# Tuning a minibinder against PurH

The target is the bacterial bifunctional purine biosynthesis protein PurH.

Target sequence: MTGVLGGLLVQNQDVIEENPADWQVVTKRQPSEQERVALEFAWKSVKYVKSNGIIITNDRQVLGVGPGQTNRVASVKIAIEQAKDRLDGAALASDAFFPFADNIEEIAAAGIKAIIQPGGSVRDEESIEAADKYGLTMIFTGVRHFRH

Starting binder sequence: HRRRRYTITAYLFDASDKNGRVIIVEMTFLPDEVDAALAVVKKAAREQAKRFEDPNFILQLEDADDPDAPPESKVANSLDEALRGLDIRAYLV

Backbone model:
């Protein structure tokens, strides 16, 4: 019955360009060209995921989404489960910082080698050390994307 | 006697889009409206997908009355594939 439905909302948003020059590669390993494209796509996409939000992409496709769990590790597991077979060249974006280095270790164990997050945890050094230990590349944007 | 509301949202992306454009197609509905809401959202999302060369879809289903309830989300390069992966009927329970 068409008269009982609420209105359909269609929005066309231009994502205002964040300046990637303000991003900091905090790891010893720099991203490859493929990884850089994937990291940028992942970061743009995670803006639309309910917090605690996790997105995994490669340079062309969104591979997994971990929406709105009570803790960030749960969102990471959901996203990895969805992306499981397609992780070569993949990047993971988190809409907020990872509070503990064990999230970095779990991401590395899944085979993901590129991470983008805001940074700003009191434990950032531990996360950077874990990323370096596993040969990951990691970017701090300094900007939180928070959806509700 | 209050009926619970749900929101289904389709986010449309293309990694090759230089402007980083996102198209959002969203509808809030009651449980007995689910088939009508899905039909409307599918039609609108397919029409909007023509604006992209290689669209990716994120589908998200939320409890509109409980902000703490975890949403269900699925990703795909095909709207039909994403909808098949999203267990909408189970979520509305």
């Amino acid at each position: 019955m068409t008269g009982v439905l609420g209105g359909l909302l269609v929005q066309n948003q231009d994502v205002i360009e964040e300046n990637p020059a303000d991003w900091q590669v905090v790891t010893k390993r720099q991203p490859s060209e493929q990884e850089r494209v994937a990291l940028e796509f992942a970061w743009k996409s995670v803006k639309y995921v309910k917090s605690n939000g996790i997105i995994i992409t490669n340079d062309r496709q969104v591979l997994g989404v971990g929406p709105g769990q009570t803790n960030r590790v749960a969102s990471v597991k959901i996203a990895i489960e969805q992306a499981k077979d397609r992780l070569d060249g993949a990047a993971l974006a988190s809409d907020a910082f990872f509070p503990f280095a064990d999230n970095i270790e779990e991401i590395a164990a899944a085979g993901i080698k590129a991470i983008i997050q805001p940074g700003g945890s009191v434990r950032d050094e531990e996360s950077i050390e874990a990323a370096d230990k596993y040969g990951l590349t990691m970017i701090f944007t300094g900007v939180r994307h928070f959806r509700h | 006697h209050r009926r619970r509301r749900y929101t289904i949202t389709a986010y449309l992306f293309d990694a090759s889009d230089k402007n980083g454009r996102v198209i959002i197609v969203e509808m809030t509905f009651l449980p007995d409206e689910v088939d009508a809401a899905l039909a409307v959202v599918k039609k609108a999302a397919r029409e909007q997908a023509k604006r992209f060369e290689d669209p990716n879809f994120i589908l998200q289903l939320e409890d509109a009355d409980d902000p703490d309830a975890p949403p269900e989300s699925k990703v795909a390069n095909s709207l039909d594939e994403a909808l098949r992966g999203l267990d909408i009927r189970a979520y509305l329970v």

Every structure and effect reported here rests on a computer model's assessment of the predicted interface, not on measurement.

## The strands and their neighbouring loops

Binder V75, in strand 4, rests against target V62, L63, G64 and V65. If you try V75P, what outcome for predicted binding do you anticipate?

An improvement, so this variant becomes the working design. Proline keeps those contacts except L63. Elsewhere, binder D54 gains a salt bridge with target R60 and binder I58 meets target V65, though some other packing is lost. Proline may stiffen the backbone while still offering a nonpolar surface.

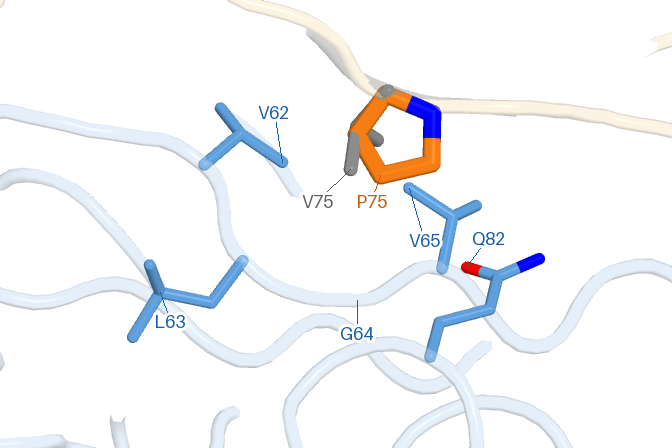
V75P beside target V62, L63, G64 and V65, with the old side chain gray, the new one orange and target residues blue. Dashes in these pictures mark polar contacts in a single prediction; the text goes by what most predictions agree on, which may be fewer bonds.

Binder F13 lies against target F41, S45 and Y48, binder I23 grazes target V10 through N12, and binder P75 covers target V62, G64 and V65. Where is F13Y+I23E+P75K predicted to land relative to the working design?

Far below it. The binder can no longer be placed reliably, so its new contacts are unknown. Lysine on a nonpolar patch is a plausible cause, but this trial cannot separate the substitutions.

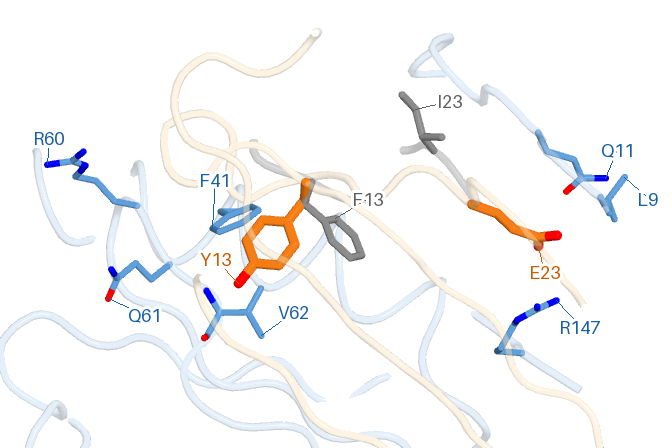
I23E and F13Y laid onto the earlier design's pose, near target L9, Q11, F41 and V62.

Binder Y11 touches target Y48 and hydrogen-bonds to target R147, binder R21 meets target D14, and binder E33 contacts target M1, V4 and L5. Does Y11L+R21G+E33Q leave predicted binding unchanged?

Yes, about unchanged, and it is not kept. L11 retains target Y48 without the hydrogen bond, G21 makes only glancing contact, and Q33 retains target L5. New backbone hydrogen bonds from binder D17 and G20 to target K44 may offset the losses.

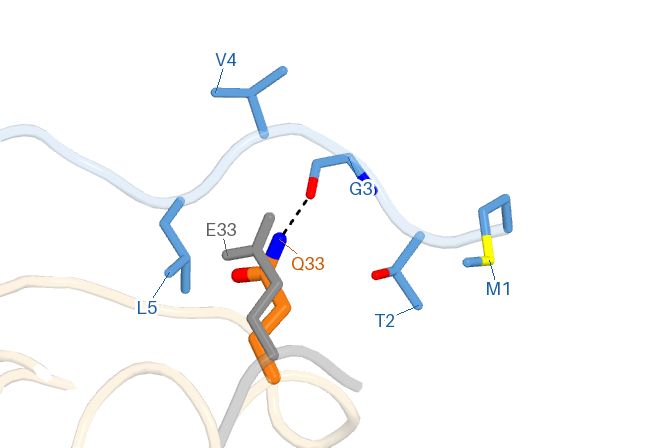
E33Q beside target M1 through L5.

The backbone of binder A69, in a loop, hydrogen-bonds to target K50. Does A69R leave modelled binding intact?

Yes, essentially untouched, and the working design keeps alanine. Arginine only brushes target K50, which suggests that this position contributes little.

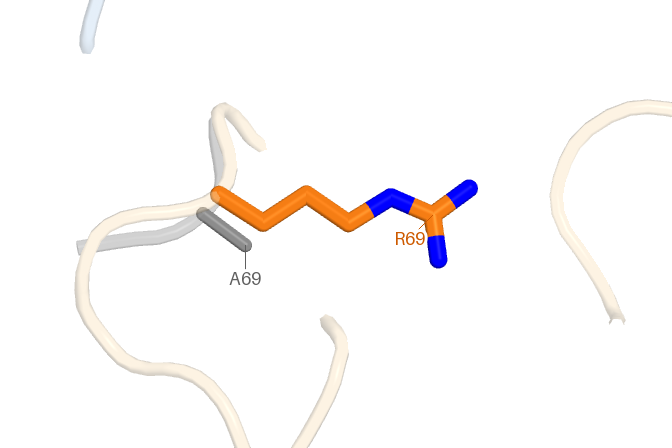
A69R, with no target residue near enough to draw.

## The helix face and the paired strand

Binder F13 sits against F41, S45 and Y48 on a target helix, while binder N19 skims target D14, V15 and I16. What would you expect of F13L+N19R?

Better predicted binding, and both are carried forward. L13 keeps target F41 and S45 but leaves Y48, and R19 forms a salt bridge with target D14. The gain could reflect an easier fit for leucine, the charge pair, or both.

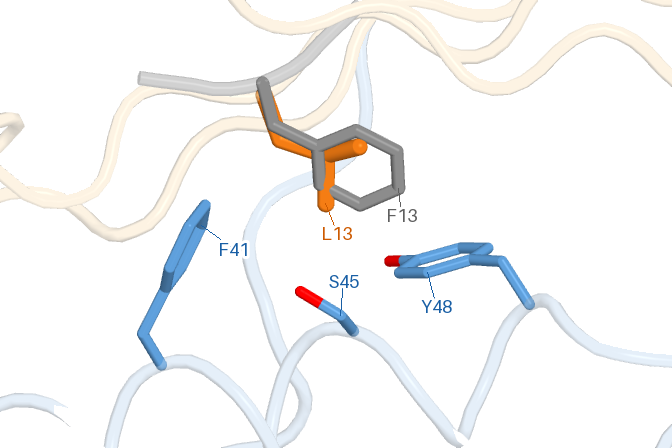
F13L beside target F41, S45 and Y48.

Binder I24, in strand 2, pairs its backbone with target Q11 and leans on target Y48. Binder E33 now touches target G3 and V4. Where does I24E+E33V land relative to the working design?

Above it in the prediction, so it takes over. E24 keeps the pairing and hydrogen-bonds to target Q13, while V33 meets target M1. Binder Q60 and E62 gain polar contacts with target K50, though binder R19 loses its salt bridge. A polar residue may suit the target's glutamines, but neither substitution is tested alone.

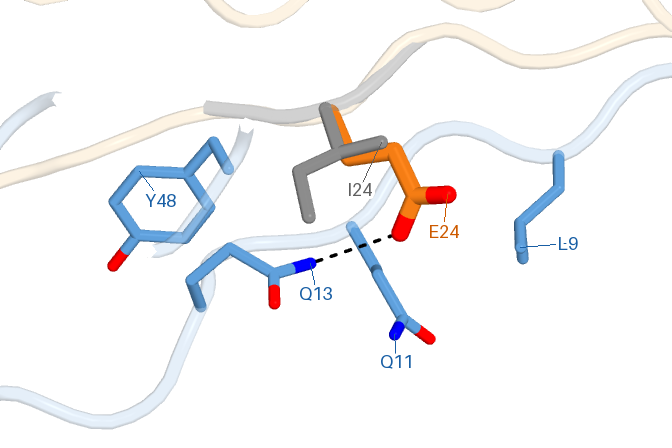
I24E among target L9, Q11, Q13 and Y48.

Binder S73, in strand 4, nestles against target V65 and P67, and its backbone hydrogen-bonds to target Q82. Does S73A leave computed binding unchanged?

Yes, essentially, so serine stays in the working design. Alanine makes the same contacts, suggesting that the hydroxyl is dispensable.

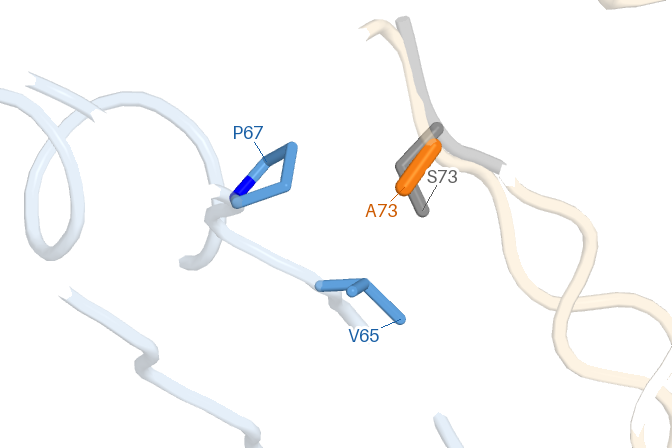
S73A beside target V65 and P67.

Binder L13 touches target F41, binder F29 grazes target V4, and binder A44, in helix 1, rests on target L8. Does L13F+F29Y+A44D leave predicted binding intact?

No, it impairs it severely and is discarded. F13 reaches target F41, S45 and V62, but Y29 has no consistent partner. D44 leaves target L8 and only skims V10, which binder Q48 also releases. Since earlier designs accommodate F13, a charge beside nonpolar target residues is the likelier culprit, though unproven.

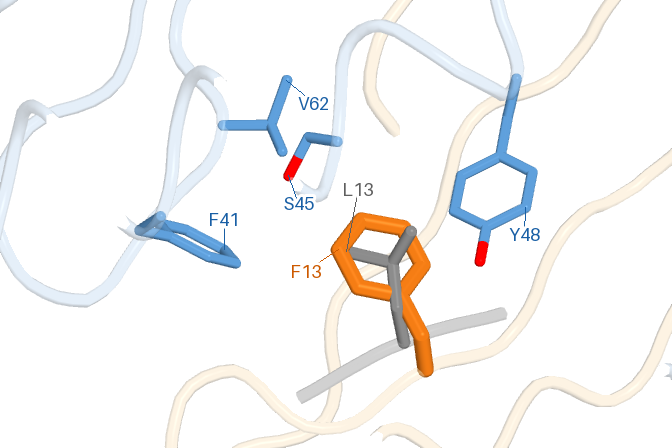
L13F among target F41, S45, Y48 and V62.

Binder E24 bonds with target Q11 and Q13, binder M27 touches target V4 and L8, and binder V33 meets target M1. If you try E24I+M27L+V33E, what do you anticipate?

A decline in predicted binding, so the working design stands. I24 returns to target Y48, L27 contacts target V4, G7 and L8, and E33 meets target V4. The hydrogen bond to target Q13 disappears, as do the links from binder Q60 and E62 to target K50. Undoing I24E+E33V probably explains the drop, although M27L may contribute.

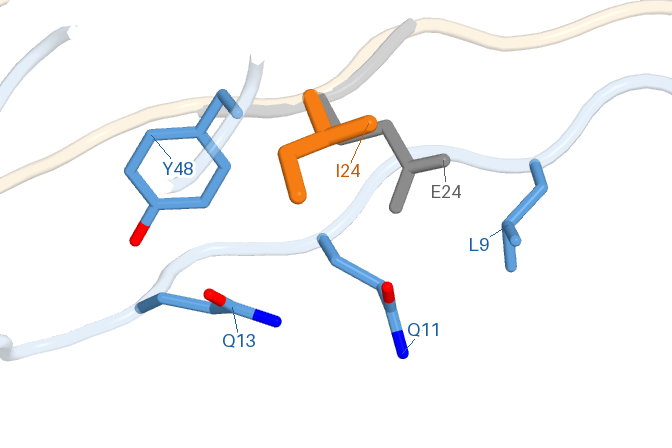
E24I among target L9, Q11, Q13 and Y48.

Binder A15, in a loop, tucks against target F41 and R60. Where does A15K fall relative to the working design?

Far below it in predicted binding, and alanine stays. Lysine touches target V37, F41 and D59 and hydrogen-bonds to the D59 backbone, but it loses R60, and binder N56 stops packing against target V62. The site probably has little room for a long, positive side chain.

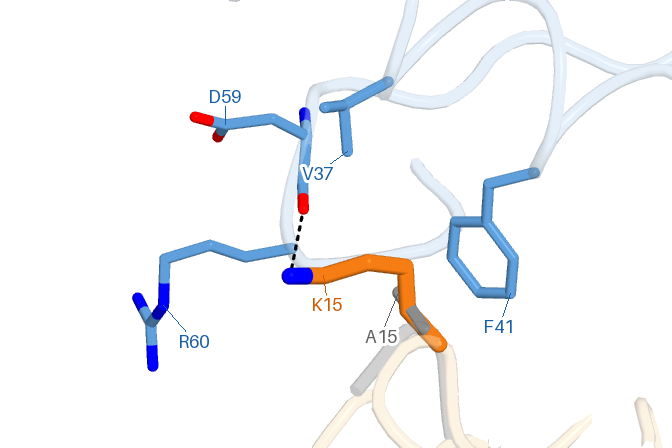
A15K among target V37, F41, D59 and R60.

## Strand 4 and the polar contacts

Binder V33 touches target M1, binder S73 contacts target V65, P67 and Q82, and binder A76 has no regular target partner. Does V33Q+S73A+A76G leave binding unchanged?

No, predicted binding goes up, and all three join the working design. Q33 grazes target L5, A73 keeps serine's contacts, and G76 still lacks a partner. The contacts do not explain the gain. S73A alone is neutral, which points to the other substitutions or the combination.

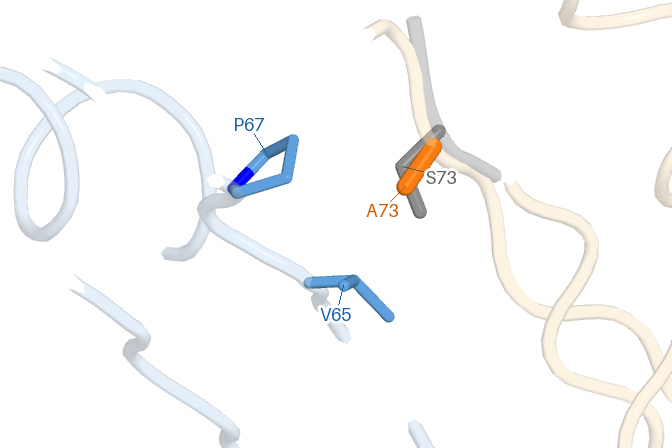
S73A next to target V65 and P67.

Binder K74 lies against target Q82, while binder G85, in helix 2, makes no lasting target contact. Does K74G+G85A leave modelled binding intact?

Yes, and it improves it, so both are kept. G74 just brushes target V65 and Q82, and A85 skims target Q82. Removing lysine may relieve crowding, and alanine generally stabilizes a helix better than glycine, but the trial isolates neither effect.

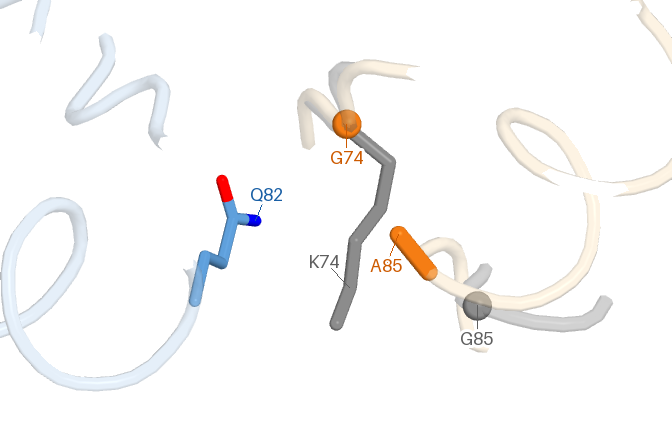
K74G and G85A near target Q82.

Binder E26 pairs with and rests against target L9, and binder E62 forms salt bridges with target K50 and R147. What outcome do you anticipate for E26K+E62R?

Essentially no change in predicted binding, and neither is kept. K26 preserves the backbone pairing. R62 loses the salt bridges and sits near the like charge of target K50, but hydrogen-bonds to the backbone of target H148. That bond and a new pairing of binder T28 with target G6 may compensate.

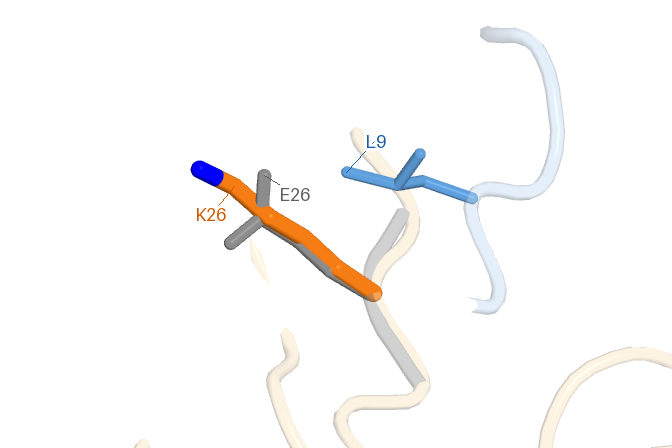
E26K beside target L9.

Binder E24 now hydrogen-bonds to target Q11 and Q13 alongside its backbone pairing, and binder A36 scarcely reaches target V4. Where is E24K+A36Q predicted to land relative to the working design?

On par, so it is not adopted. K24 loses the side-chain hydrogen bonds but still pairs with target Q11 and touches Q13, while Q36 finds no stable contact. Negative charge at binder position 24 therefore seems unnecessary.

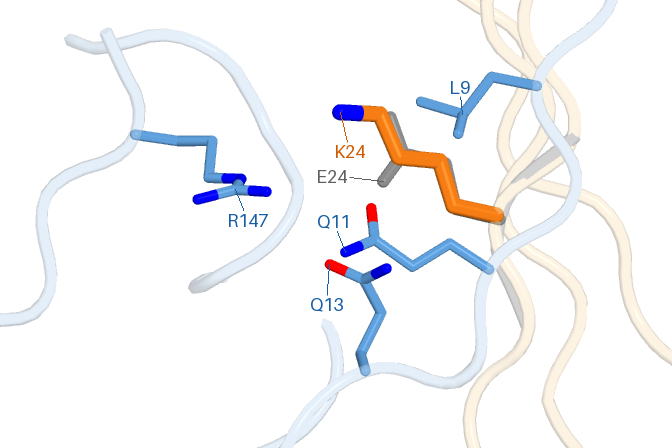
E24K among target L9, Q11, Q13 and R147.

Binder E72 lightly touches target P67, and binder G74 brushes target V65 and Q82. Does E72A+G74A leave computed binding unchanged?

Yes, about unchanged, and the working design stands. Both alanines make the same faint contacts, suggesting that neither the glutamate's charge nor glycine's flexibility is essential.

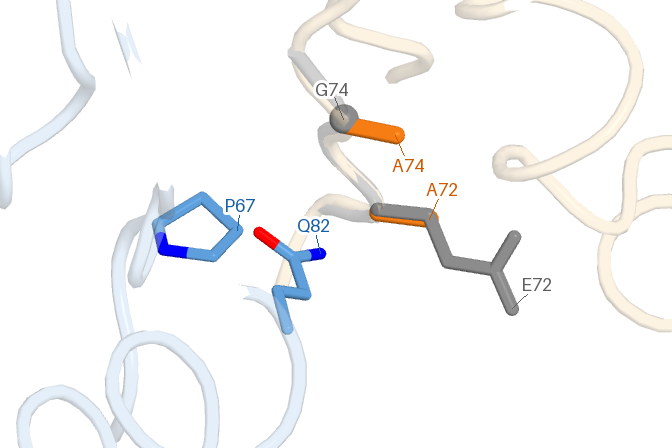
G74A and E72A near target P67 and Q82.

## The whole interface

The best design is the one reached with K74G+G85A, and its predicted binding is far better than the starting binder's. It carries F13L+N19R+I24E+E33Q+S73A+K74G+V75P+A76G+G85A and has a confidently modelled interface.

Final binder sequence: HRRRRYTITAYLLDASDKRGRVIEVEMTFLPDQVDAALAVVKKAAREQAKRFEDPNFILQLEDADDPDAPPEAGPGNSLDEALRALDIRAYLV

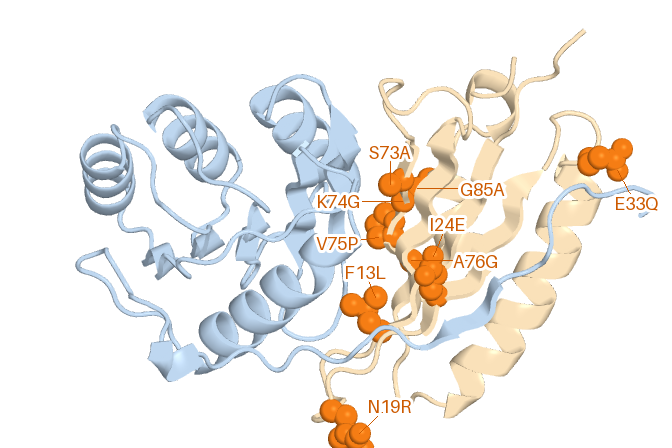
The final complex, with the target pale blue, the binder pale orange and side chains that differ from the start as orange spheres.

The predictions favor a binder that pairs its backbone at positions 22, 24 and 26 with target Q13, Q11 and L9. Either charge is tolerated at 24 and 26. Alongside, nonpolar binder V25, M27, V40 and A44 cover target L8 and V10.

Against target F41 and Y48, the favored binder has tyrosine or possibly leucine at 11, leucine at 13 and a small alanine at 15. Along target V62 through P67, it offers nonpolar I58, small residues at 73 and 74, and proline at 75. Salt bridges join binder D54 to target R60 and binder E62 to target K50 and R147, though those of E62 appear replaceable.

The clearest thing to avoid is lysine at binder position 15. New charges at binder positions 23, 44 and 75 are also suspect, although each is tested only alongside other substitutions.